# Side-chain replacements in an antibody Fv modelled against ribosomal protein S17

The surface of archaeal 30S ribosomal protein S17 that the binder covers consists mostly of β-strands, with hydrophobic patches set among charged side chains. The binder is an antibody Fv with a heavy chain (HC) and a light chain (LC). All structures and binding outcomes described here come from computation, not experiment.

Target sequence: MDVKCKDRECPFHGNLKTHGRIFKGIVVSKHDKRIAVEMERMVYVKKYERYSKKKTKIHARLPRCVDKDVKIGNWVKVKECRPLSKIIHFVFLEKIKNGDEEK

Starting design: VH: EVQLVESGGGLVQPGGSLRLSCAASGFTFSDYNMNWVRQAPGKGLEWVANIRAYEGDTYYVDSVRGRFTISRDNAKNSLYLQMNSLRAEDTAVYYCARTKYDYGYYLDVGFGYWGQGTLVTVSS VL: DIQMTQSPSTLSASVGDRVTITCRASQSIDDYLAWYQQKPRKAPKLLIYKASTLQSGVPSRFSGSGSGTEFTLTISSLQPDDFATYYCQQEDYLPWTFGGGTKVEIK

Backbone model:
Amino acid sequence: MDVKCKDRECPFHGNLKTHGRIFKGIVVSKHDKRIAVEMERMVYVKKYERYSKKKTKIHARLPRCVDKDVKIGNWVKVKECRPLSKIIHFVFLEKIKNGDEEK
Amino acid sequence: EVQLVESGGGLVQPGGSLRLSCAASGFTFSDYNMNWVRQAPGKGLEWVANIRAYEGDTYYVDSVRGRFTISRDNAKNSLYLQMNSLRAEDTAVYYCARTKYDYGYYLDVGFGYWGQGTLVTVSS
Amino acid sequence: DIQMTQSPSTLSASVGDRVTITCRASQSIDDYLAWYQQKPRKAPKLLIYKASTLQSGVPSRFSGSGSGTEFTLTISSLQPDDFATYYCQQEDYLPWTFGGGTKVEIK
């Protein structure tokens, strides 16, 4: 992690307040300042009036200070935050592992 | 090596309470969803409860909703099941279970890891 | 709740036999189905997940097939270690329900 990050949306060095829930997922794509993460969510399905296990793709802000440390295939924690764009409603918090320890 | 060890089972009267514990080792406990699954003597398997690792949500089979509470203490690598208002039909071996995470599907799939089970007998 | 119906409930077989166990779901669960083996006084052991994917360490004589509502576990050549009770389980909708079990006994 870079020590002197100037990213205002960095949860470590900027002023982005995070609140809400933390999720675990796998990085499936990486772009400038964002990652796409696939995660398992329990989703209520109205038709059947039951929760179902669903795979969901979300987009998370990737702080500049950790950009080089996060790669496709990594397990990561993301946390809900205020909408940073139309699609980015999460921010990267932490890499859990490189992605193959359970294989 | 993944290990799950249940404890806290025993004989209890109807209407009574019991707290089950599951000690986990060999994996990073705080990263995994955890479950209780039970099996009445001579009968099949029944999923009882699930607790999500990060979002913390809990889910229950209807027959125990409002009576049982699943919880976890990540600092102690422990899963719990608080069982209140016990009934004769709650008599079972209770298993602590962890799902397998499959990197090809990006999902939890199946219960890949089980403890030895702890017997709960509810009898007058 | 999604009902999982296994058949047969009991099956007598000899070493070397091909064994087929069927599991039917009361509604479509796509391929979200697991199979377990359980021996007396032991915890279940995962054999197959996602209907057809073999768990690591499980012998290749075990195979699974099906999707939607109809699923099959096959043991191509039964071995002495395979006498046990087998359960299917759907993992699509809560509550995650198990079949009633199939006991495979020595003939």

Numbering runs sequentially along each chain. Binder residues carry HC or LC, and unlabelled residues belong to the target. Each variant is compared with the baseline, the best design up to that point.

## 1. HC positions 55 and 106

The first variant combines E to R at HC position 55 with Y to H at HC position 106. HC E55, in CDR-H2, lies against R21 and F23 and shares a backbone hydrogen bond with I22. HC Y106, in CDR-H3, covers I26, V28, E38 and K55.

Predicted affinity goes down, and the baseline stands. HC R55 only grazes R21, and the neighbouring salt bridge from HC D57 to R21 disappears. HC H106 keeps V28 and hydrogen-bonds to E38 but leaves I26 and K55. Charge repulsion and reduced hydrophobic cover could both contribute.

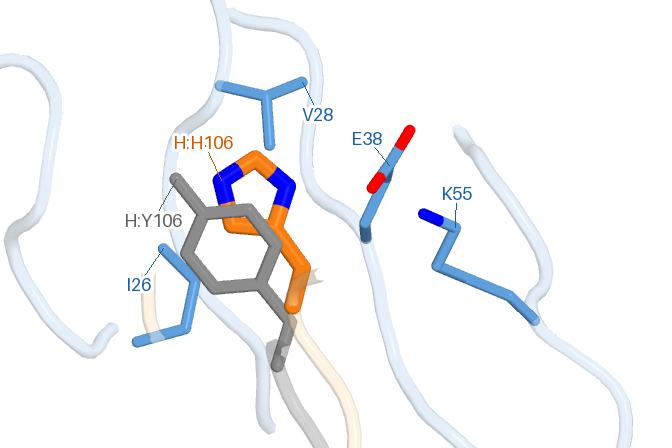
Y to H at HC position 106 beside I26, V28, E38 and K55, with the old side chain gray, the new one orange and target residues blue. These views use one predicted model apiece and draw its polar contacts as dashes; a bond that most other predictions lack is treated as absent in the text.

## 2. HC position 54 and LC position 93

The replacements are Y to W at HC position 54 and Y to H at LC position 93. HC Y54 contacts I22, F23, K24, K77 and I96, while LC Y93, in CDR-L3, contacts V45, Y48, R50 and S52.

Of the two designs, the baseline is by far the better predicted binder. The variant cannot be placed reliably on the target, so no contacts explain the loss, and either replacement could be responsible.

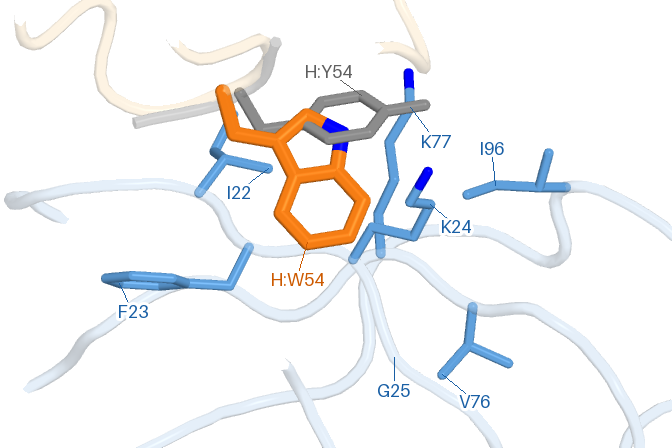
Y to W at HC position 54, overlaid on the baseline pose near I22, F23, K24, K77 and I96.

## 3. HC position 54

Y to I at HC position 54 removes the ring lying across I22, F23, K24, K77 and I96.

Modelled engagement likely remains steady, and the baseline is kept. HC I54 holds the same partners except I96, which HC D31 now touches. An aliphatic side chain apparently serves this patch about as well as tyrosine.

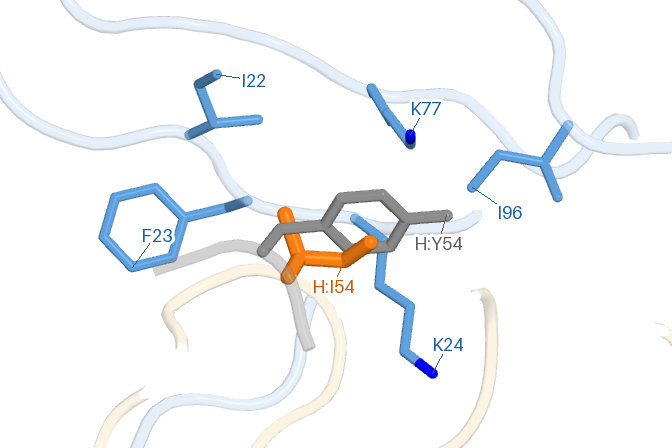
Y to I at HC position 54, with I22, F23, K24, K77 and I96.

## 4. HC positions 31 and 103

This variant pairs D to Y at HC position 31 with Y to R at HC position 103. HC D31, in CDR-H1, hydrogen-bonds to K24 through its backbone. HC Y103, in CDR-H3, touches I26, W75, G99 and D100 and hydrogen-bonds to W75.

Predicted affinity goes up, and the variant becomes the baseline. HC Y31 rests against W75, I96 and K97 and hydrogen-bonds to the K97 backbone. HC R103 keeps I26 and bonds to the G73 backbone. Added hydrophobic burial and the new polar contact are both plausible causes.

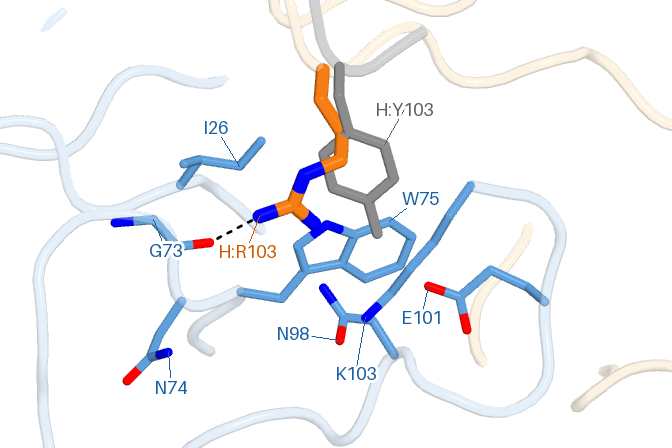
Y to R at HC position 103, with I26, G73, W75 and E101.

## 5. HC position 55

E to A at HC position 55 shortens the residue that touches R21 and F23 and pairs with the I22 backbone.

The baseline is the better predicted binder and is retained. HC A55 makes no lasting contact, losing even the backbone bond. Glutamate may hold this loop against the strand through its length and its attraction to R21, a combination that neither alanine nor arginine offers.

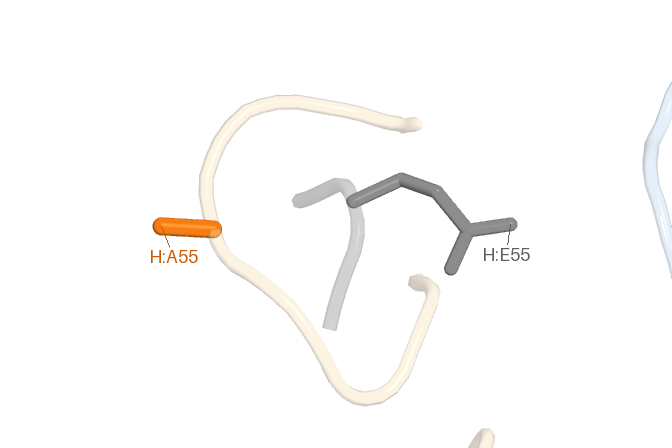
E to A at HC position 55, with the earlier binder overlaid on the variant pose and no target residue near enough to draw.

## 6. HC position 57 and LC position 92

The replacements are D to Y at HC position 57 and D to A at LC position 92. HC D57 forms a salt bridge with R21, and LC D92 hydrogen-bonds to S52 and the K53 backbone.

Modelled engagement likely fades sharply, so neither replacement is kept. Both new residues lose steady contact, and the binder shifts. Polar anchoring appears important, although the two losses cannot be weighed separately.

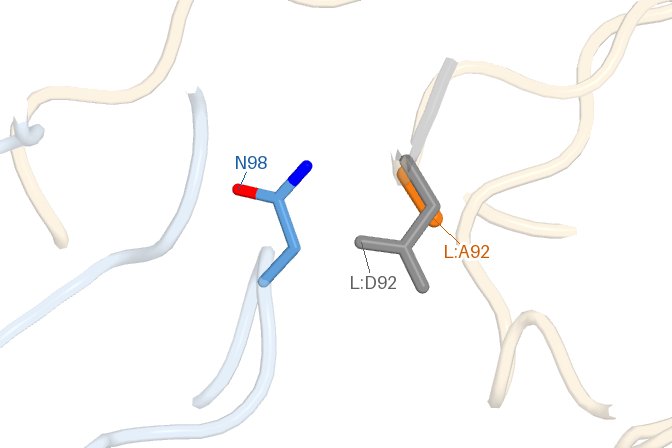
D to A at LC position 92, with the earlier binder overlaid on the variant pose and N98 drawn.

## 7. HC position 31

Y to F at HC position 31 removes the hydroxyl from a residue that contacts W75, I96 and K97 and bonds to the K97 backbone.

Predicted affinity rises, making this variant the baseline. HC F31 lies against K24, W75, I96 and N98 and restores the backbone hydrogen bond to K24, while HC Y32 reaches D100. Without a hydroxyl to satisfy, the ring may settle more favourably into the hydrophobic patch.

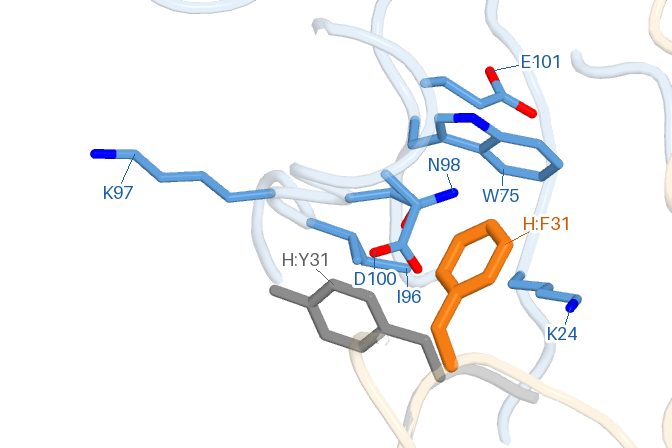
Y to F at HC position 31, with K24, W75, I96, K97 and N98.

## 8. HC position 27

F to M at HC position 27 alters a CDR-H1 residue that only brushes D100.

Neither design is clearly the better predicted binder, so the baseline stays. HC M27 has no persistent partner, and HC T28 and HC Y32 release D100. These peripheral contacts seem to contribute little.

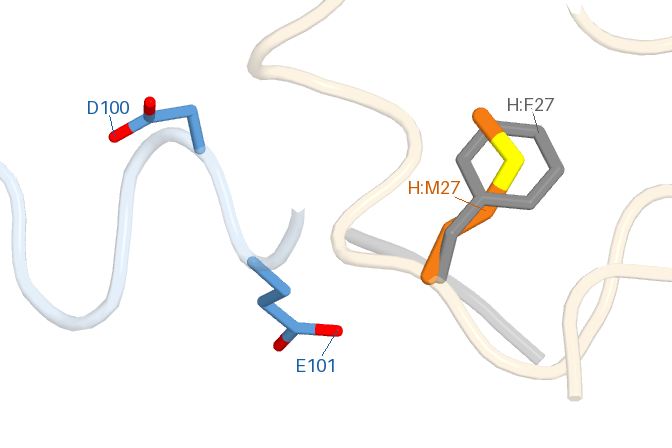
F to M at HC position 27, near D100 and E101.

## 9. HC position 103

The replacement is R to F at HC position 103. In the current baseline, the arginine touches I26, bonds to the G73 backbone and forms a salt bridge with E101.

Modelled engagement likely weakens, and arginine is retained. HC F103 touches only W75, and HC Y101 loses I26. A nonpolar ring cannot donate hydrogen bonds, which, together with the uncovering of I26, probably explains the decline.

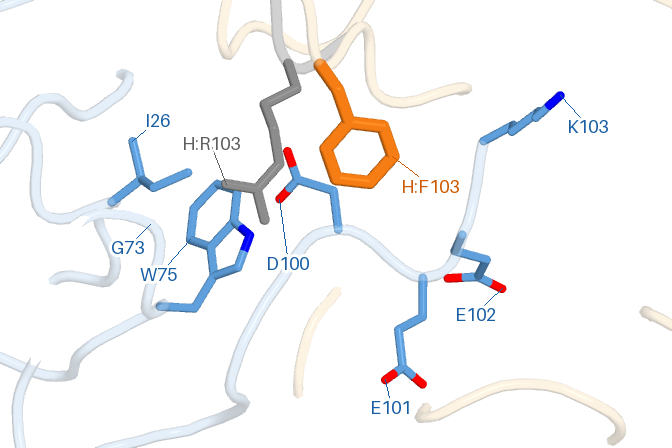
R to F at HC position 103, with I26, G73, W75 and E101.

## 10. HC positions 31 and 57

F to I at HC position 31 accompanies D to L at HC position 57. The phenylalanine contacts K24, W75, I96 and N98, and the aspartate pairs with R21.

Predicted affinity falls steeply, leaving the baseline in place. HC I31 touches W75, I96 and K97 but loses K24, HC L57 finds no partner, and HC E55 loses its bond to I22. As in variant 6, removing the charge at HC position 57 is a suspected but unisolated cause.

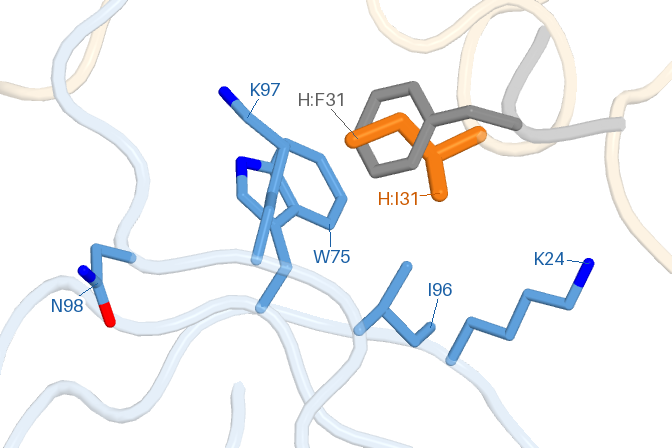
F to I at HC position 31, with K24, W75, I96, K97 and N98.

## 11. LC position 94

L to Y at LC position 94 changes a CDR-L3 residue that sits against M42 and Y51 and pairs with the Y51 backbone.

The baseline is much the better predicted binder and is kept. The variant yields no trustworthy binding geometry. Leucine may suit this site better than a rigid ring, but there are no contacts with which to check this.

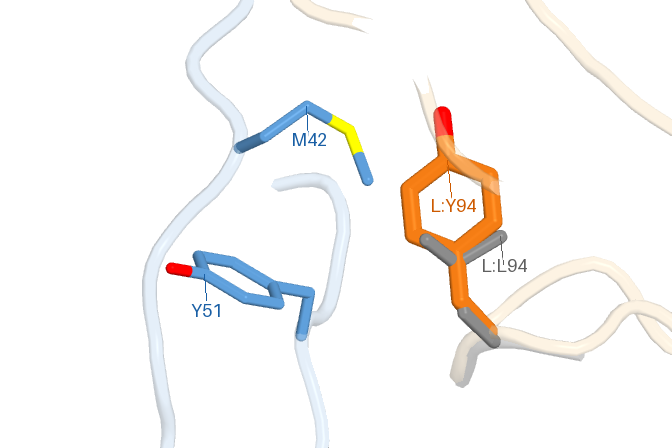
L to Y at LC position 94, overlaid on the baseline pose beside M42 and Y51.

## 12. HC position 108

The replacement is D to Y at HC position 108, in CDR-H3. The aspartate hydrogen-bonds through its backbone to E40 and K53 and lies against the similarly charged E40.

Modelled engagement likely fades a great deal, and the baseline stands. HC Y108 keeps those bonds, but the binder moves and HC F31 loses K24. Any relief of repulsion is apparently outweighed, perhaps by the difficulty of accommodating the ring.

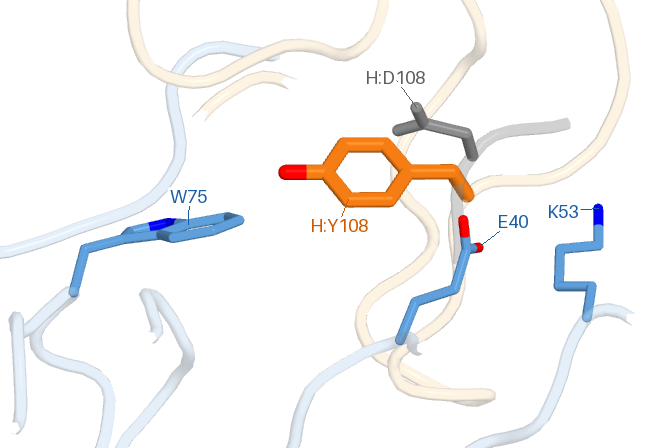
D to Y at HC position 108, with E40, K53 and W75.

## 13. HC position 103 and LC position 96

This variant joins R to Y at HC position 103 with W to L at LC position 96. The arginine engages I26, G73 and E101, and the tryptophan rests against M42.

Predicted affinity drops markedly, and both replacements are discarded. HC Y103 touches only W75, as phenylalanine does, and LC L96 loses M42. The decline exceeds that of variant 9, suggesting an additional cost from uncovering M42.

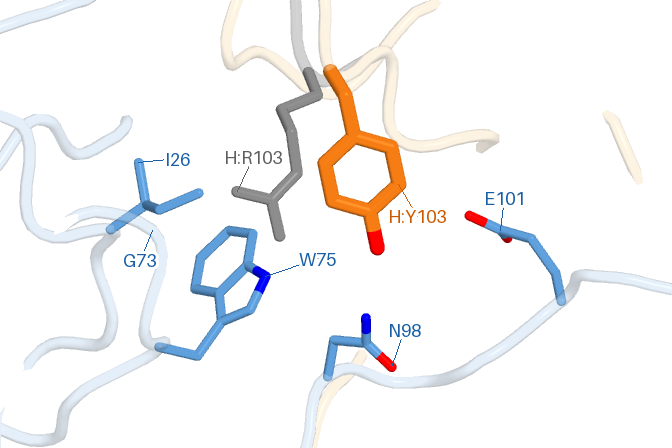
R to Y at HC position 103, with I26, G73, W75 and E101.

## 14. HC position 57

D to E at HC position 57 lengthens the side chain paired with R21.

Predicted binding favours neither design, and the baseline is retained. HC E57 preserves the salt bridge, suggesting that charge matters more here than length. HC R103 loses its bridge to E101 at no evident cost.

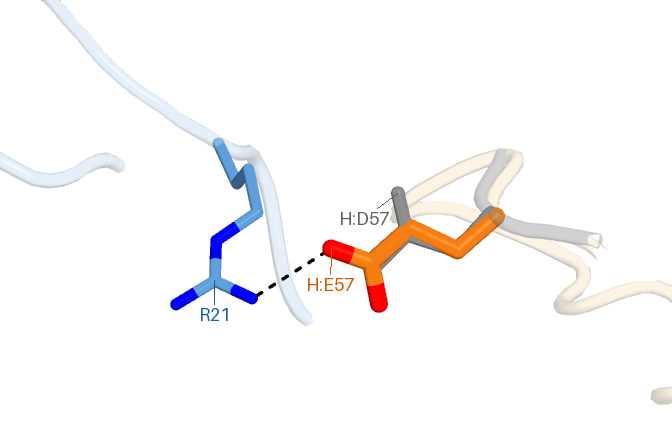
D to E at HC position 57, beside R21.

## 15. HC position 52 and LC position 94

The replacements are R to Q at HC position 52 and L to W at LC position 94. HC R52 touches M42 and binds E40 through a salt bridge and a hydrogen bond to its backbone. LC L94 contacts M42 and Y51.

Modelled engagement likely fades greatly, so the baseline is unchanged. HC Q52 loses E40 and scarcely reaches M42. LC W94 keeps M42 and the Y51 backbone bond but no longer lies against Y51. Either the lost ion pair or the ring could be responsible.

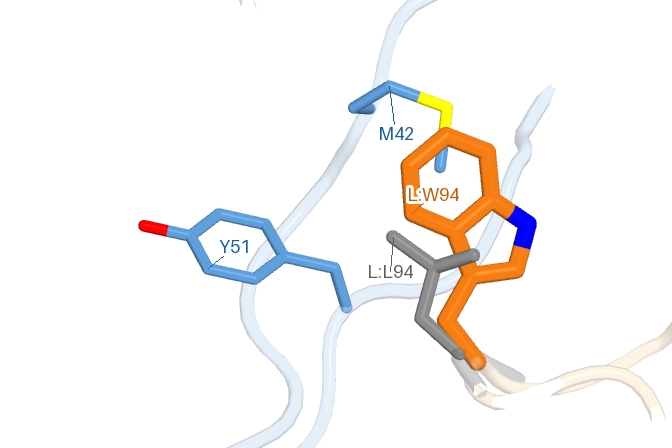
L to W at LC position 94, with M42 and Y51.

## What the target asks of a binder

The best design overall is variant 7, which differs from the start by D to F at HC position 31 and Y to R at HC position 103. It is predicted to bind far better, with a confidently modelled interface.

Final design: VH: EVQLVESGGGLVQPGGSLRLSCAASGFTFSFYNMNWVRQAPGKGLEWVANIRAYEGDTYYVDSVRGRFTISRDNAKNSLYLQMNSLRAEDTAVYYCARTKYDRGYYLDVGFGYWGQGTLVTVSS VL: DIQMTQSPSTLSASVGDRVTITCRASQSIDDYLAWYQQKPRKAPKLLIYKASTLQSGVPSRFSGSGSGTEFTLTISSLQPDDFATYYCQQEDYLPWTFGGGTKVEIK

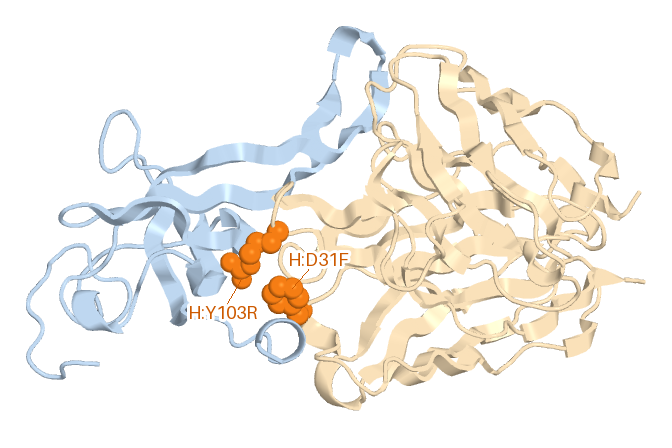
The final complex, with the target pale blue, the binder pale orange and side chains that differ from the start as orange spheres.

The predictions favour phenylalanine at HC position 31 against W75 and I96, arginine at HC position 103 near I26 and G73, and glutamate at HC position 55 beside R21 and F23. HC position 54 accepts tyrosine or isoleucine, and HC position 57 accepts either acidic residue opposite R21. Paired replacements suggest, less firmly, keeping HC R52 for E40, LC D92 for S52, and the aromatic cover provided by HC Y106, LC Y93 and LC W96.

The predictions disfavour tyrosine in place of LC L94 or HC D108, and the removal of charged partners along the strands. On this surface, a ring appears useful where a hydrophobic patch has room for it, but is a poor exchange for a well-placed polar contact.